# Fitting a helical minibinder to a BrnT family toxin

An exposed β-sheet poses a mixed chemical problem: a binder has to cover hydrophobic side chains while accommodating the charges and backbone polar groups between them. The site on this target, a BrnT family toxin from Methylobacteriaceae, combined such a sheet with flanking loops and a helix. All structures and binding effects described here were predicted by computation, and none was measured.

Target sequence: MPITFDAAKSEWNRQERGMPFTMAERFDFDTALVREDVRETYAEPRFQALGKIGREVVFLVFSPTEDGFRVISLRKATKQERSVWLARHP

Starting minibinder, 83 residues: MFENLTRRQQFYVRQFRFFLPILPRQIRYALDFVRRVEERRAANGGEEEEEQEEEDEYILNWFIDPIVTVFRYLLRLLRRILQ

Modelled complex:
Amino acid sequence: MPITFDAAKSEWNRQERGMPFTMAERFDFDTALVREDVRETYAEPRFQALGKIGREVVFLVFSPTEDGFRVISLRKATKQERSVWLARHP
Amino acid sequence: MFENLTRRQQFYVRQFRFFLPILPRQIRYALDFVRRVEERRAANGGEEEEEQEEEDEYILNWFIDPIVTVFRYLLRLLRRILQ
Repeated sequence: MPITFDAAKSEWNRQERGMPFTMAERFDFDTALVREDVRETYAEPRFQALGKIGREVVFLVFSPTEDGFRVISLRKATKQERSVWLARHP
Repeated sequence: MFENLTRRQQFYVRQFRFFLPILPRQIRYALDFVRRVEERRAANGGEEEEEQEEEDEYILNWFIDPIVTVFRYLLRLLRRILQ
């Protein structure tokens, strides 16, 4: 699925977390959990996803586009978030 | 079929198209999780710690929240079309 993102944010994330936003091209939406991010009132609706990139469970914040999505934030899932994702299938 | 739709209506249609296919599995995850919680509680004699109940609720909300979101967007879209 095509992705877009802010290049400076991607480079910051690569340096600080080892996760350039290009990794999100491999995010598996077929097994992911997705919900709307309602923590704040955003100019565009944002969504949170828990899912896999390779063997790692990650937390992705994104906004859908016409043919893909825009990456807003990407990090490894916390222990609690991993528990949620694993709860799909024990 | 985006012709004559406002930018806001086009956004709701895009979100609906994105999330509608995942809705059945999110419902299944929620139902399966509730069943597993009920089985665990029965195995434990019906007793549960408050912390465990809070964790169960946190997990269940992840499964339910997108269902609520899809219905909310659907209702907003229908109100705009039916007016």

The binder's first helix ran from the target's P64 region, past L33 and V34, to A87. Its second helix reached from target Q80 and V84 to R35 and E36. Each trial made one or more replacements in the parent sequence, meaning the best binder found up to that point.

## The second helix and its neighbours

Trial 1 introduced W62L/Y73R, and the modelled interaction became much weaker. Binder W62 had lain against target L33, R35, Q48, L50, F59 and V84, while binder Y73 had hydrogen-bonded to target E36. The variant could not be placed reliably, so its contacts were unknown. Removing two aromatic side chains probably cost buried surface, but neither replacement could be blamed alone. The starting design remained the parent sequence.

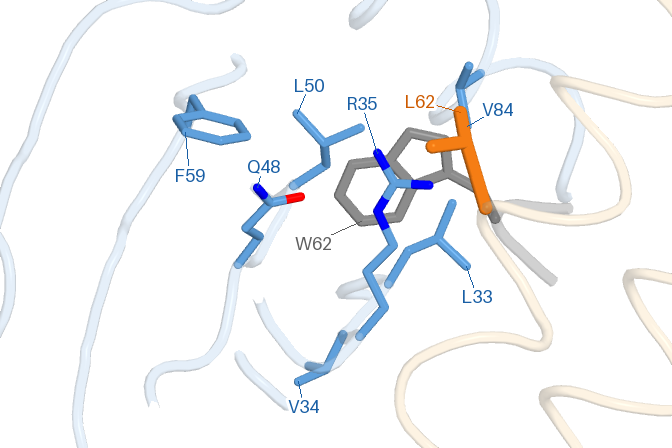
W62L laid onto the earlier pose near target L33, R35, L50, F59 and V84, with the old side chain gray, the new one orange and target residues blue. Here and below, any dashes link polar atoms that lie close in one sampled model; a bond that most other predictions lack is treated as absent in the text.

In trial 2, Y58F made the modelled interaction stronger. The binder's tyrosine had touched Q80 and V84 on the target helix, and phenylalanine kept both while adding target E81. A ring without a hydroxyl may have been easier to bury there. Farther away, binder T69 gained a hydrogen bond to the backbone of target E36 and binder R76 formed a salt bridge with its side chain, although some first-helix contacts were lost. Y58F was carried forward.

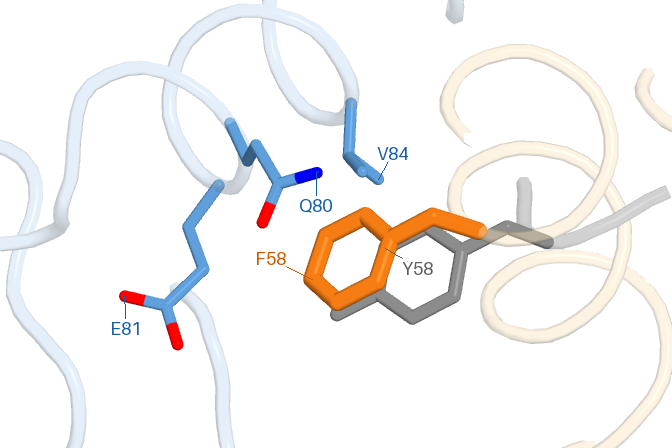
Y58F beside target Q80, E81 and V84.

Trial 3 combined F58Y/R72F and weakened the modelled interaction. The restored tyrosine lost target E81, and binder F72 found no lasting partner where arginine had formed a salt bridge with target E36. The bonds from binder T69 and R76 to that glutamate also disappeared. Undoing Y58F could have explained the decline by itself, leaving the cost of R72F uncertain. Neither replacement was kept.

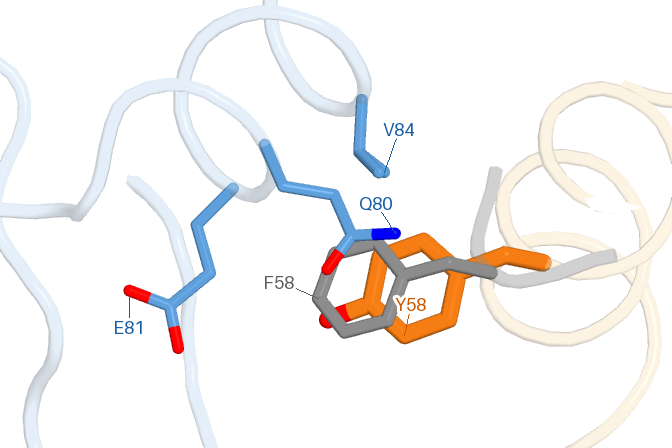
F58Y with target Q80, E81 and V84.

With R14E/R25M in trial 4, the modelled interaction also got weaker. Both arginines sat on the binder's first helix, where R14 had grazed target T65 and E66, and R25 had grazed target D30. Neither new side chain held a contact. Because charges act at a distance, losing two positive groups and adding a negative one near these acidic loops was plausibly unfavorable. The parent sequence stood.

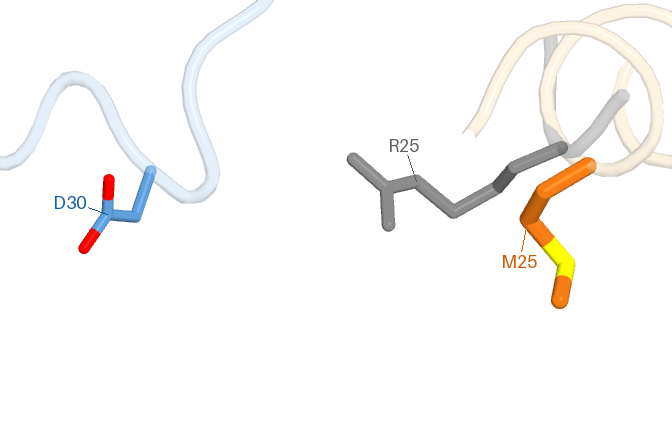
R25M near target D30.

Trial 5, N61D/R76N, gave a weaker modelled interaction and was discarded. Binder position 61 only brushed target R35 before and after, so the new negative charge bought no salt bridge. Binder N76, shorter than arginine and neutral, lost the bridge to target E36, and the hydrogen bond from binder T69 went too. These losses offered a likely explanation, though the replacements were not tested separately.

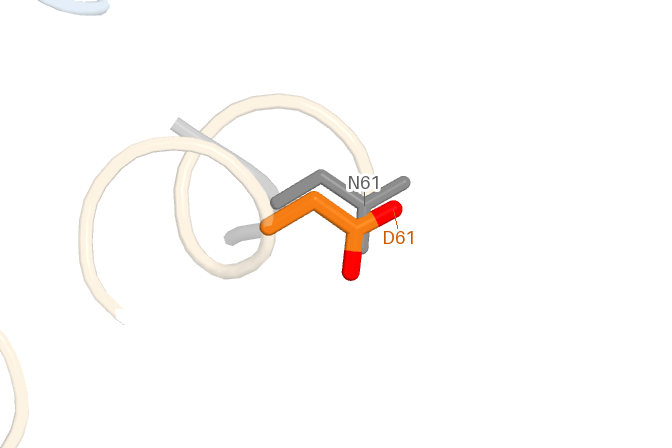
N61D, with no target residue close enough to be drawn.

## Aromatic rings around target L33

Trial 6 paired Y29W/W62Y, and the modelled interaction grew much stronger. Binder Y29 had rested against target R88, whereas the broader tryptophan also covered target T31, A32 and L33. At binder position 62 the footprint shrank, with tyrosine retaining only target L50 and V84. Along the first helix, binder F11 gained target E66, binder F18 gained target M1, and binder F19 exchanged target V34 for F62.

Enlarging one ring while trimming the other may have let both helices settle better, although this trial could not divide the credit. Both replacements joined Y58F in the parent sequence.

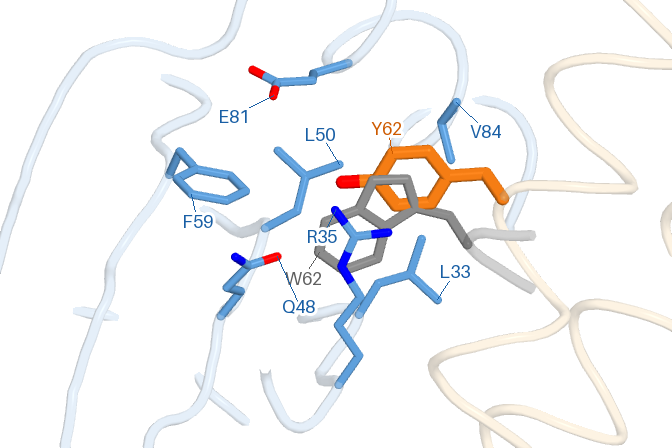
W62Y among target L33, R35, Q48, L50, F59, E81 and V84.

## The target's P64–E66 stretch and V34–E36 strand

In trial 7, F11N/P66L left the modelled interaction much weaker. Binder F11 had covered target P64, T65 and E66, but the small, polar asparagine met target P45 instead. At binder position 66, proline's contact with target R35 gave way to leucine's with V34. The binder moved on the target, and its R7 and R14 lost their bonds to target E66. Either replacement might have caused the movement, and the pair was dropped.

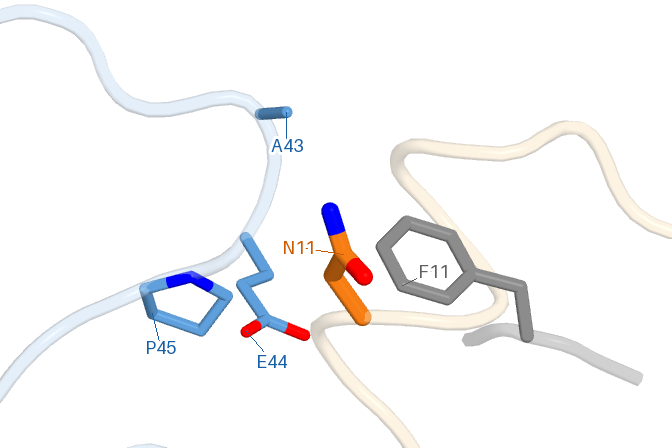
F11N near target A43, E44 and P45, with the old binder laid onto the new pose.

Trial 8 made the single replacement V70L, which greatly weakened the modelled interaction. Binder V70 had only skimmed target V34 and R35, and leucine made no consistent contact. Binder W29 also lost target A32, while binder F63 gained target A87. These small changes did not explain so large an effect. The longer side chain may have disturbed the seating of the helices, and valine was retained.

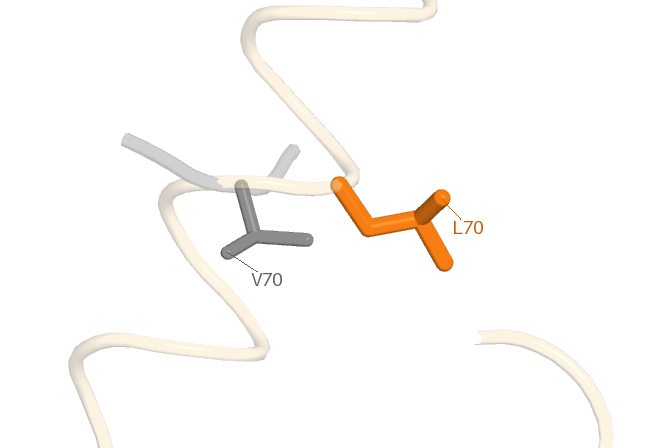
V70L, with the old binder laid onto the new pose and no target residue near enough to draw.

The modelled interaction was also much weaker after R14K/E55A in trial 9. Binder R14 had donated a hydrogen bond to the backbone of target E66, which lysine did not reproduce. Binder E55 had been marginally in touch with target S83, and alanine lost that contact. Since lysine preserved the charge, arginine's reach and hydrogen-bonding geometry may have mattered, but E55A could also have contributed. The parent sequence was unchanged.

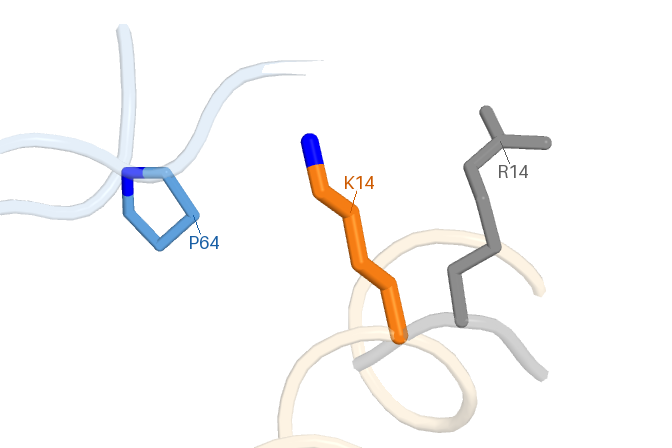
R14K near target P64, with the old binder superposed on the new pose.

Trial 10 tested F11N alone, and the modelled interaction again became much weaker. Asparagine kept none of the ring's contacts with target P64, T65 and E66. As in trial 7, target E66 lost its salt bridge with binder R7 and its hydrogen bond from binder R14, and new contacts elsewhere did not compensate. The phenylalanine, which was retained, seemed both to cover this stretch and to position the neighbouring arginines.

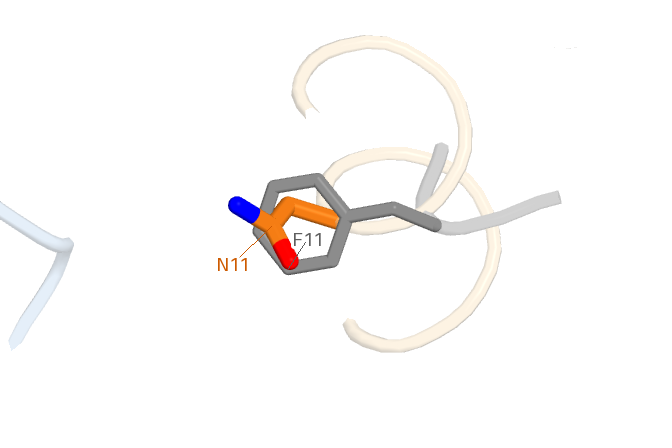
F11N, with the old binder superposed on the new pose and no target residue within drawing distance.

P66L on its own, in trial 11, left the modelled interaction about as strong as before. Leucine touched target L33 and V34 as well as proline's partner, R35. However, binder Q26 lost target L33 and binder W29 lost target A32, so gains and losses may have cancelled. Together with trial 10, this pointed to F11N as the main liability in trial 7. P66L was not adopted.

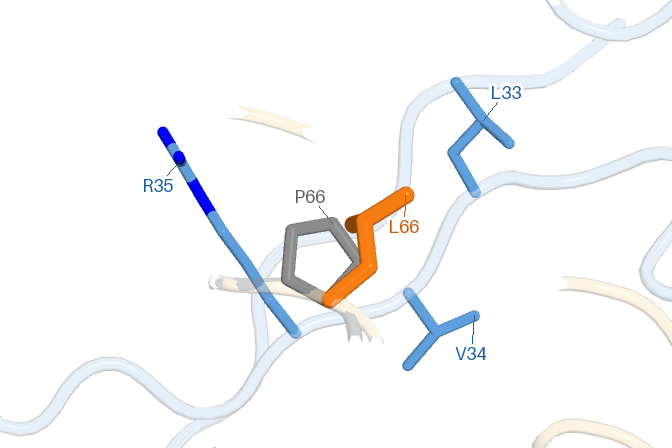
P66L against target L33, V34 and R35.

## Binder surface beyond the rim of the interface

Trial 12 introduced E39A with essentially no change in the modelled interaction. Neither glutamate nor alanine engaged the target from this position on the binder's first helix. Alanine generally suits helices, and the lost charge apparently mattered little. The parent sequence kept E39.

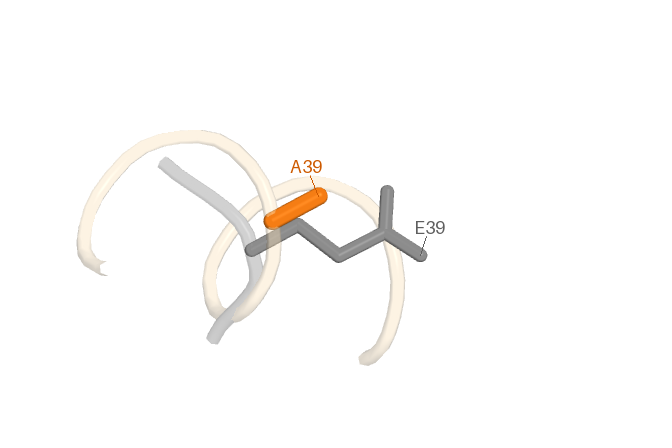
E39A, with no target residue close enough to appear.

After E49S in trial 13, the modelled interaction likewise stayed about level. This position lay in a binder loop and had no persistent partner on the target with either side chain, which probably explained its tolerance. Serine was not carried forward.

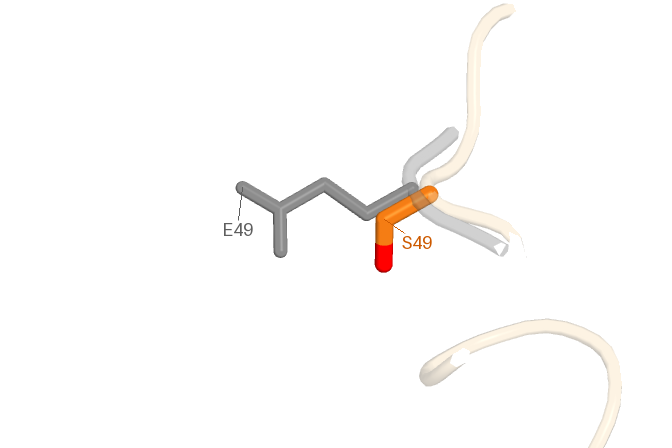
E49S, with no target residue near enough to show.

## Side chains over the sheet and its edges

In trial 14, F18R made the modelled interaction much weaker. Binder F18 had nestled against target M1 and F29, both hydrophobic. No dependable binding arrangement emerged for the variant, so arginine's contacts could not be read. A charged group is costly to remove from water, and this patch probably offered it little in return. Phenylalanine stayed.

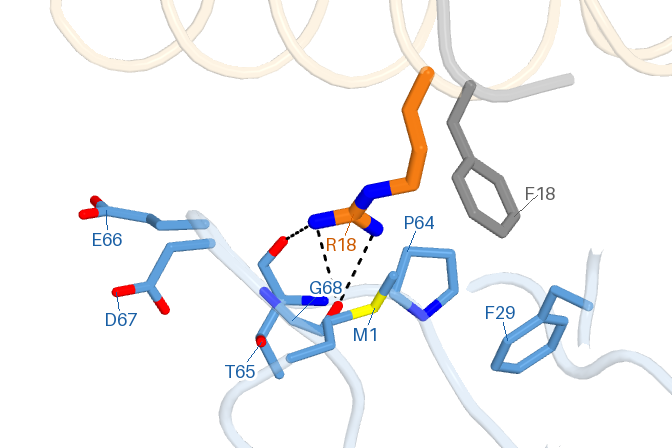
F18R with target M1, F29 and the stretch from P64 to G68.

Trial 15 combined F2L/Y62W, and the modelled interaction weakened sharply. Binder position 2 remained out of steady contact. Tryptophan recovered its broad footprint, adding target L33, R35, Q48 and F59 to tyrosine's L50 and V84. Yet binder F11 lost target T65 and E66, and binder R7 lost its salt bridge. The bulkier ring may have gained local contact at the expense of the overall fit. Y62W was thus the likelier cause, although F2L was not ruled out, and neither was kept.

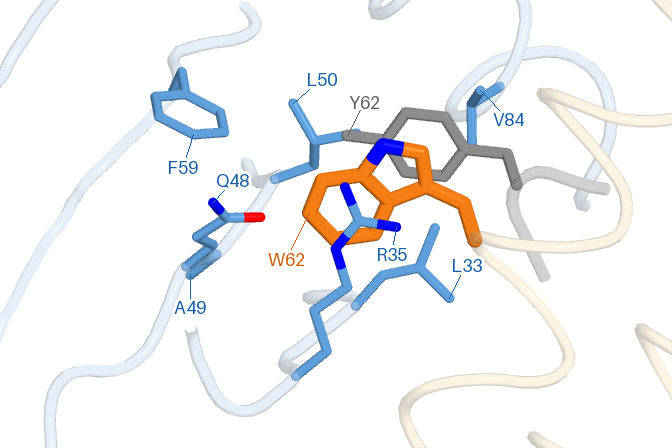
Y62W among target L33, R35, Q48, A49, L50, F59 and V84.

T69Q, in trial 16, produced a much weaker modelled interaction. Binder T69 had hydrogen-bonded to the backbone of target E36 while fitting against that residue and target V38. Glutamine lost the bond and made only glancing contact with target R35, E36 and V38. Both side chains can donate hydrogen bonds, but the short threonine apparently held its donor at a more suitable distance. The replacement was rejected.

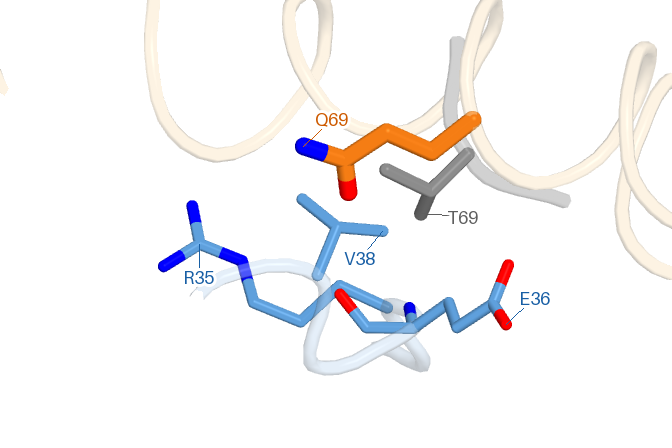
T69Q beside target R35, E36 and V38.

## The interface as a whole

The best design came from trial 6 and carried Y29W/Y58F/W62Y. Its modelled interaction was much stronger than that of the starting design.

Final sequence: MFENLTRRQQFYVRQFRFFLPILPRQIRWALDFVRRVEERRAANGGEEEEEQEEEDEFILNYFIDPIVTVFRYLLRLLRRILQ

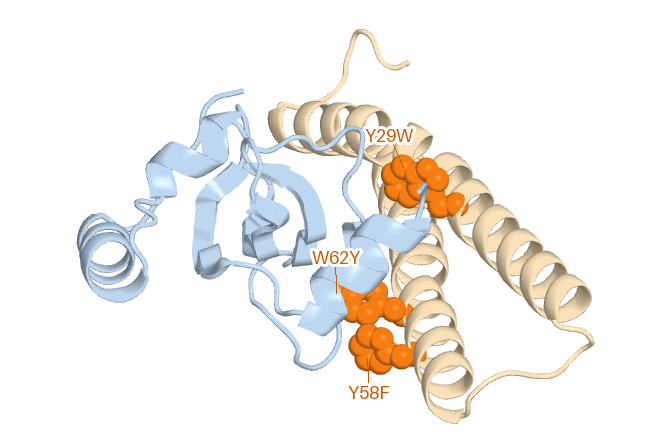
The final complex, with the target pale blue, the binder pale orange and side chains that differ from the start shown as orange spheres.

The predictions favored aromatic side chains matched to their patches. On the binder's first helix, these were F11 over target P64–E66 and F18 against target M1 and F29. On the second, phenylalanine was preferred to tyrosine at position 58, beside target Q80 and V84. Binder W29 and Y62 were favored as a pair, the former over target T31–L33 and R88, the latter against target L50 and V84.

Around these rings, the predictions favored a short hydrogen-bond donor, binder T69, at the backbone of target E36. They also supported binder arginines at 14, 25 and 76, near target E66, D30 and E36 respectively, although that evidence came from paired replacements. Binder positions 39, 49 and 66 tolerated the replacements tried.

The changes to avoid, by these predictions, were a small polar residue at binder position 11, a positive charge at 18, longer side chains at 69 and 70, and probably tryptophan at 62 alongside W29. A wider footprint for one side chain did not reliably strengthen the modelled interaction, which appeared to depend on both helices staying seated across the site.